The target is ribosome hibernation promoting factor from unclassified candidate division Zixibacteria.

Target sequence: MQTRITARHYQLNNGIKEFAEERISSLSKFFENIIDVHIILDQERHNQIAELAVKVYGTHLRSKAKSSDMRASIDQAVEKMEQQLKKYKTRLKQKDPEKITRSKTFQMGSLEQPGSF

Starting nanobody, numbered sequentially along the chain: QVQLVESGGGLVQPGGSLRLSCVASGFTVSTSTMNWFRQAPGKEREFVAGVLSYRGYTYYADSVKGRFTVSRDDAKNTVYLQMNSLKPEDTGVYYCKRENYRLDEYLWGQGTQVTVSS

Every structure and outcome here is predicted from a model of the interface, not measured.

Round 1 tries L52Y in the binder's CDR2, which is computed to be unfavorable. Neither version can be placed reliably on the target, so there are no contacts to explain the difference. The starting design stays.

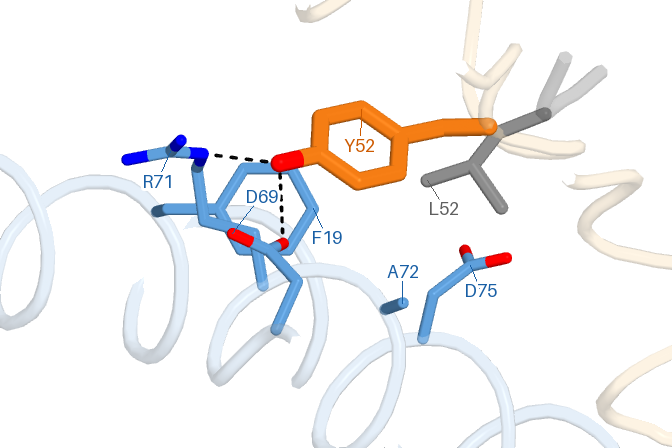
L52Y near target Phe19, Ala72 and Asp75, with the old side chain in gray, the new one in orange and target residues in blue. The close-ups each come from a single predicted structure, whose polar contacts are dashed; the text goes by what most predictions agree on, which may be fewer bonds.

In round 2, D104E in CDR3 is computed to be favorable and is kept. The binder now has a credible pose, although Glu104, one methylene longer than aspartate, makes no consistent contact with the target. Its contacts do not account for the gain.

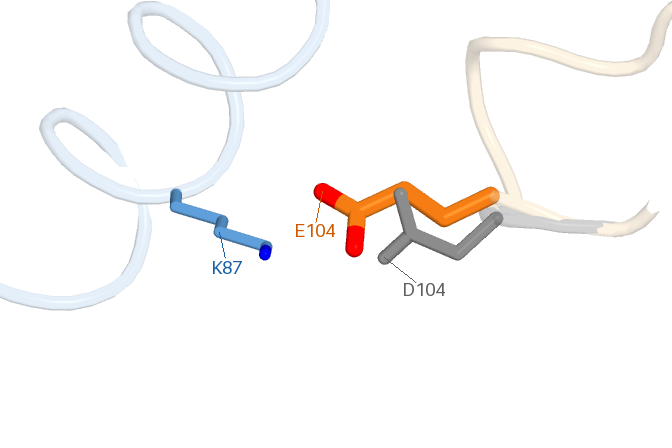
D104E near target Lys87, with the old binder laid onto the new pose.

Round 3 adds R102G, also computed to be favorable and carried forward. In CDR3, Arg102 forms a salt bridge with target Glu82 and lies against Gln83, with a backbone hydrogen bond to it. Glycine only grazes target Glu79, Lys80 and Gln83. Lost contacts do not explain an improvement, though arginine may fit this spot awkwardly enough to cancel their value.

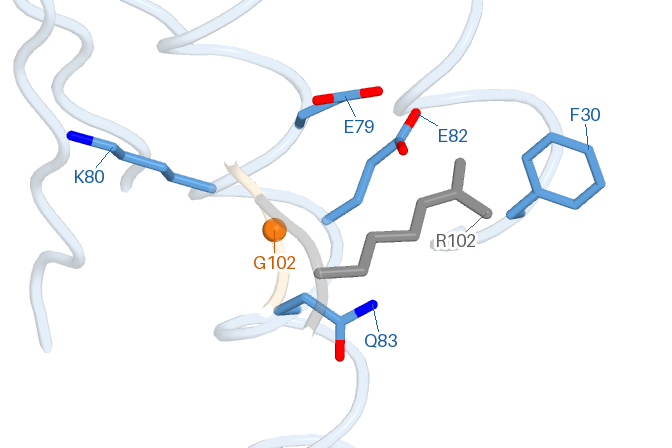
R102G beside target Glu79, Lys80, Glu82 and Gln83.

Y57N, in round 4, is computed to be strongly unfavorable and is dropped. Tyr57 in CDR2 rests against target Phe19, and with asparagine no reliable pose remains. A small polar amide is probably a poor replacement for a ring on this hydrophobic surface.

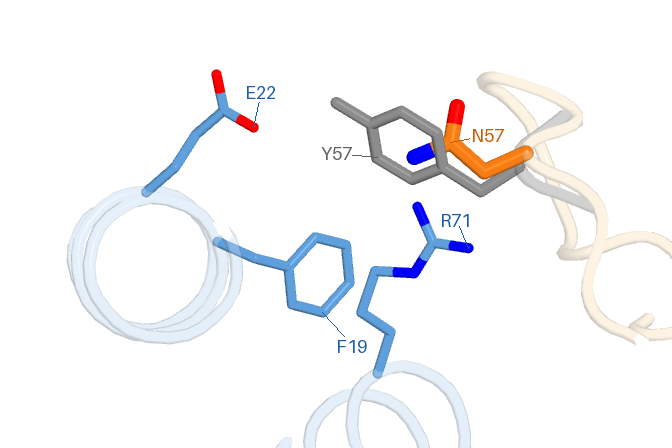
Y57N laid onto the earlier pose, near target Phe19, Glu22 and Arg71.

Round 5 combines Y54W+E99D+Y106F, and the set is computed to be favorable, becoming the best design so far. In CDR2, Tyr54 contacts target Phe19 and Arg23, while the larger tryptophan reaches Glu22 as well. CDR3 positions 99 and 106 have no persistent target contact before or after. The broader indole ring is a plausible source of the gain, but the three substitutions arrive together and none can be credited alone.

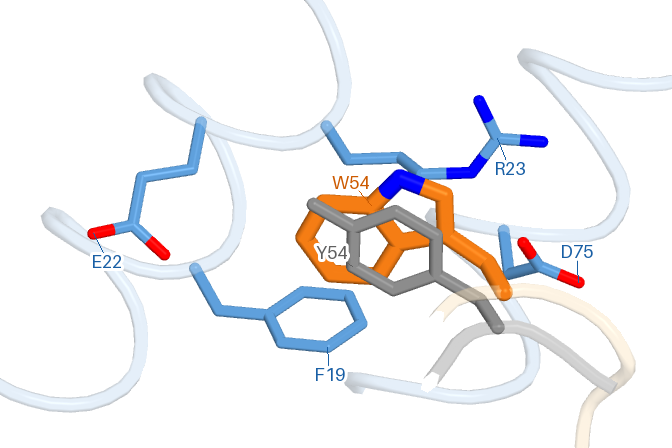
Y54W beside target Phe19, Glu22 and Arg23.

Round 6 tests Y57Q, which is computed to be strongly unfavorable. Binder Tyr57 now lies against both Phe19 and Arg71 of the target and hydrogen-bonds to the arginine. Glutamine can form hydrogen bonds too, yet the variant has no dependable pose, suggesting that a longer amide still cannot stand in for the ring.

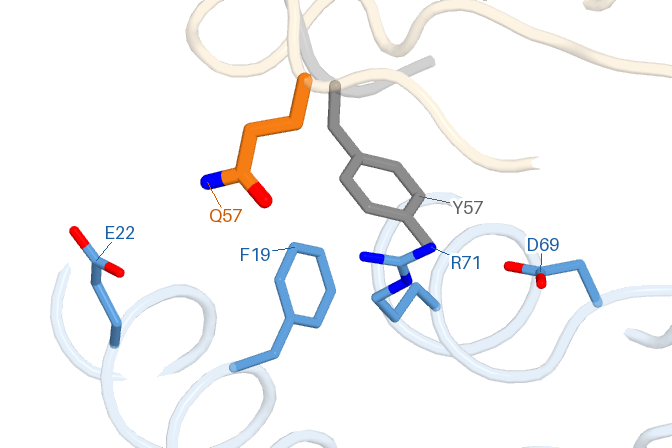
Y57Q near target Phe19 and Arg71.

With Y57S in round 7, the change is again computed to be strongly unfavorable, and the binder cannot be placed with confidence. Serine retains a hydroxyl but is probably far too short to span target Phe19 and Arg71. The binder keeps Tyr57.

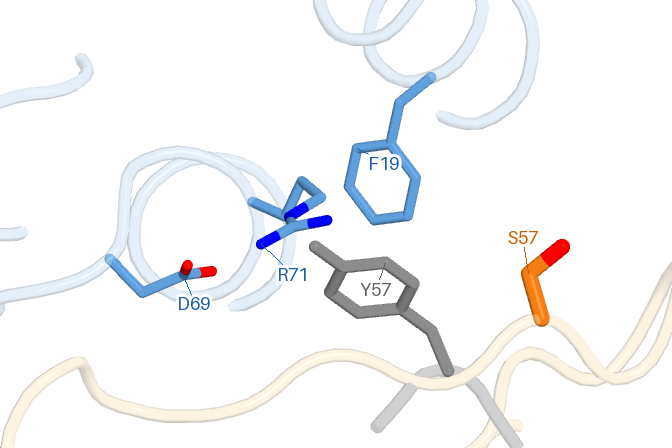
Y57S near target Phe19, Asp69 and Arg71.

Round 8 brings G102H, computed to be unfavorable by a wide margin. Histidine sits against target Gln83, which glycine only brushes, but the binder shifts. Its Leu52 gains contact with target Phe19, while its Leu103 loses contact with Gln83. The imidazole seems to offer too little to pay for the rearrangement, and glycine stays.

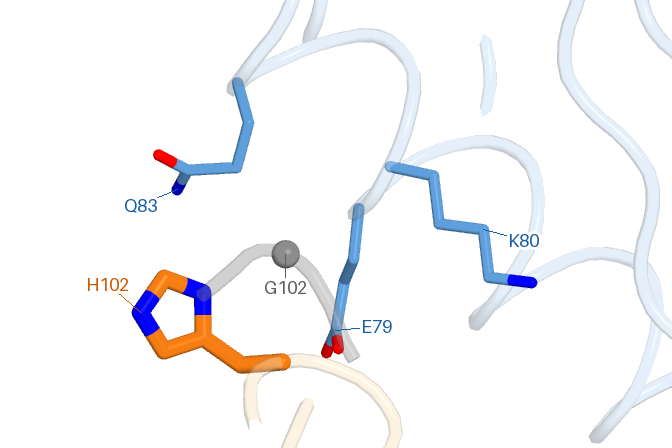
G102H beside target Glu79, Lys80 and Gln83.

In round 9, G102M is likewise computed to be strongly unfavorable and is discarded. Methionine lies along target Lys80 and Gln83, and the pose moves again. Binder Leu52 and Tyr59 pick up target Phe19 and Arg71, respectively, while binder Leu103 leaves Gln83. Added contacts evidently need not mean a better overall fit.

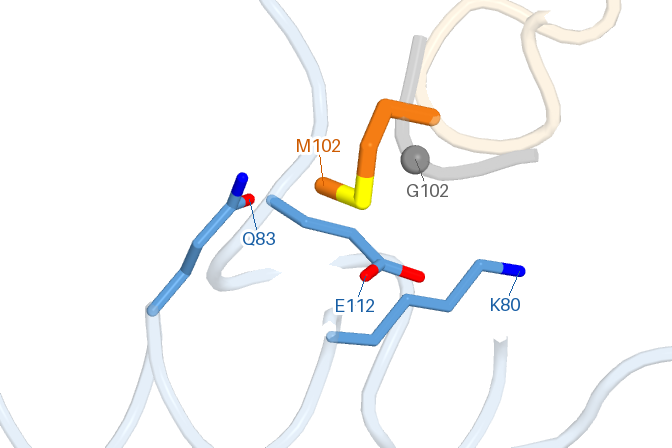
G102M near target Lys80, Gln83 and Glu112, with the old binder laid onto the new pose.

Y101F, in round 10, is computed to be roughly neutral, so the best design so far is unchanged. Tyr101 in CDR3 packs against target Gln76 and Lys80 and hydrogen-bonds to Gln76. Phenylalanine keeps the packing and gives up the bond, which suggests that the ring matters more than the hydroxyl.

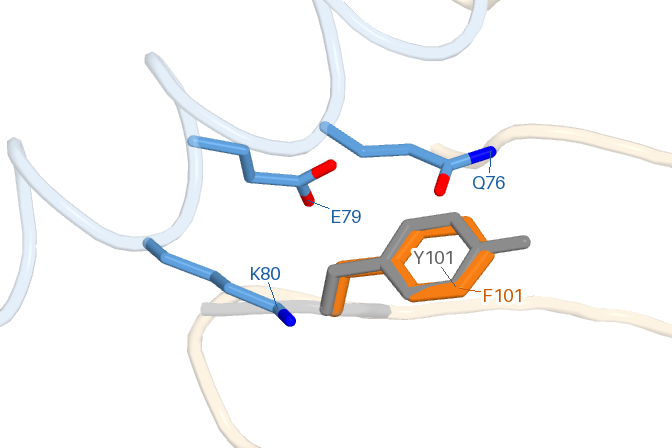
Y101F beside target Gln76, Glu79 and Lys80.

Round 11 repeats L52Y on the current background, where it is computed to be strongly unfavorable. Binder Leu52 nestles against target Ala72 and Asp75, whereas the tyrosine variant finds no convincing pose. A longer, rigid aromatic side chain may not fit so close to the helix. Leucine is retained.

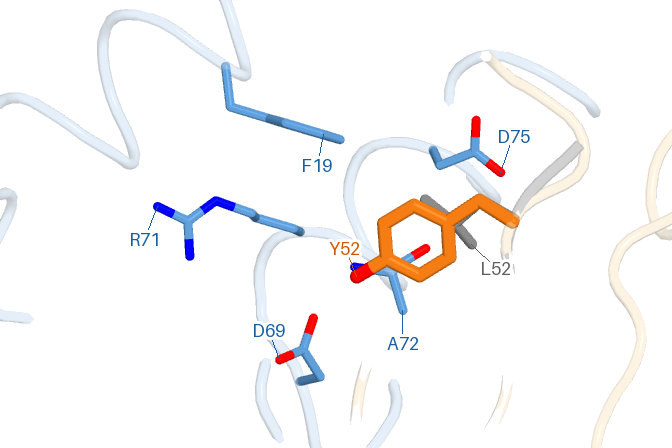
L52Y laid onto the earlier pose, near target Phe19, Ala72 and Asp75.

For round 12 the substitution is T33D in CDR1, computed to be strongly unfavorable and not kept. Binder Thr33 makes only glancing contact with target Asp75, and aspartate leaves the pose undetermined. Repulsion is a likely reason, since the new carboxylate would face target Asp75 and Glu79.

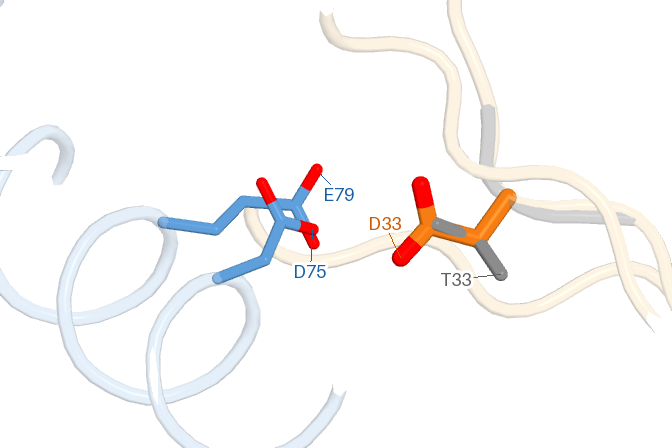
T33D laid onto the earlier pose, near target Asp75 and Glu79.

Round 13 tries Y101N, which is computed to be strongly unfavorable. Asparagine loses the tyrosine's contacts with target Gln76 and Lys80 and merely brushes Glu79. The binder shifts, so that its Ser53 hydrogen-bonds to target Glu79, its Leu52 and Tyr59 meet target Phe19 and Arg71, and its Leu103 comes off Gln83. Together with the neutral phenylalanine result, this points to a need for the ring, and Tyr101 stays.

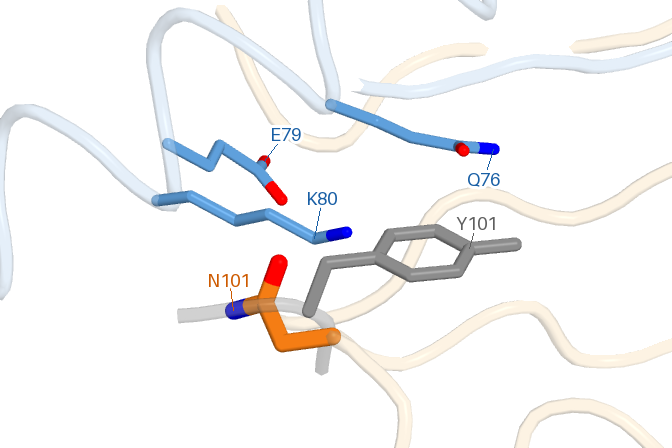
Y101N beside target Gln76, Glu79 and Lys80.

In round 14, T33K is computed to be unfavorable. Lysine reaches much farther than threonine, forming salt bridges with target Asp75 and Glu79 and packing against Asp75 and Gln76. However, the pose changes: binder Leu52 trades target Ala72 for Phe19, binder Tyr59 gains Arg71, and binder Leu103 loses Gln83. Binder Lys65 also ends up near the similarly charged target Arg71. These side effects may outweigh the salt bridges, and threonine is kept.

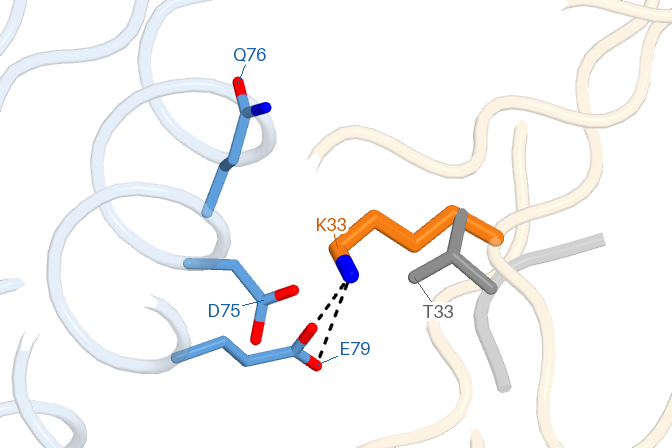
T33K beside target Asp75, Gln76 and Glu79.

Round 15 tests G102Y, which is computed to be favorable and gives a new best design so far. Where glycine hardly reaches the target, tyrosine packs against its Phe30, Glu79, Glu82, Gln83 and Lys86. Binder Tyr101 gains target Glu79, and binder Glu104 now lies against Gln83 as Leu103 lets go of it. Losing that leucine contact is therefore tolerable in itself. Unlike arginine, histidine or methionine, tyrosine reaches target Phe30 and Lys86, and this broader fit may be what makes a side chain worthwhile here.

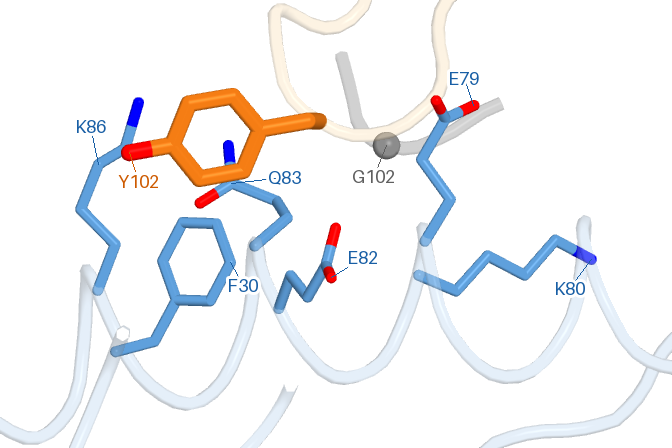
G102Y among target Phe30, Glu79, Glu82, Gln83 and Lys86.

Y57E, in round 16, is computed to be strongly unfavorable and is dropped. Binder Tyr57 covers target Phe19 and Arg71, and with glutamate there is no trustworthy pose. A carboxylate could in principle pair with the arginine, but as with the other replacements here, losing the ring appears to dominate.

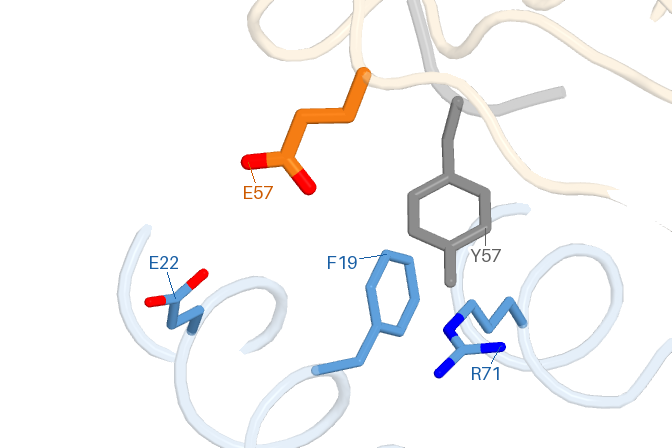
Y57E near target Phe19, Glu22 and Arg71.

The best design overall comes from round 15 and carries Y54W+E99D+R102Y+D104E+Y106F. It is computed to be far more favorable than the start, and its interface is predicted with confidence.

Final sequence: QVQLVESGGGLVQPGGSLRLSCVASGFTVSTSTMNWFRQAPGKEREFVAGVLSWRGYTYYADSVKGRFTVSRDDAKNTVYLQMNSLKPEDTGVYYCKRDNYYLEEFLWGQGTQVTVSS

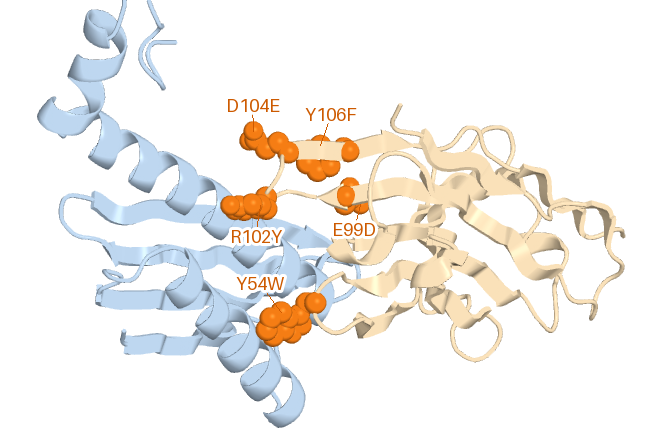
The final complex, with the target in pale blue, the binder in pale orange and side chains that differ from the start as orange spheres.

The predictions favor a binder that lays aromatic side chains across two patches of this mostly helical surface. In CDR2, Leu52, Trp54 and Tyr57 surround target Phe19, supported by a salt bridge from binder Arg55 to target Glu22 and by binder Tyr59 against target Asp69 and Ala72. Position 57 appears to need its ring, and position 52 prefers leucine to the bulkier tyrosine. Tryptophan fits at 54, though its separate contribution is untested.

In CDR3, the models favor tyrosine or phenylalanine at 101 against target Gln76 and Lys80, and tyrosine at 102 reaching target Phe30 and Lys86. Glutamate is preferred to aspartate at 104, where it ends up with a hydrogen bond to target Gln83 and a salt bridge to Lys87. The predictions argue against nonaromatic polar residues at binder positions 57 and 101, histidine or methionine at 102, and either aspartate or lysine in place of Thr33. They also give little reason to chase a new salt bridge if it displaces the rest of the interface.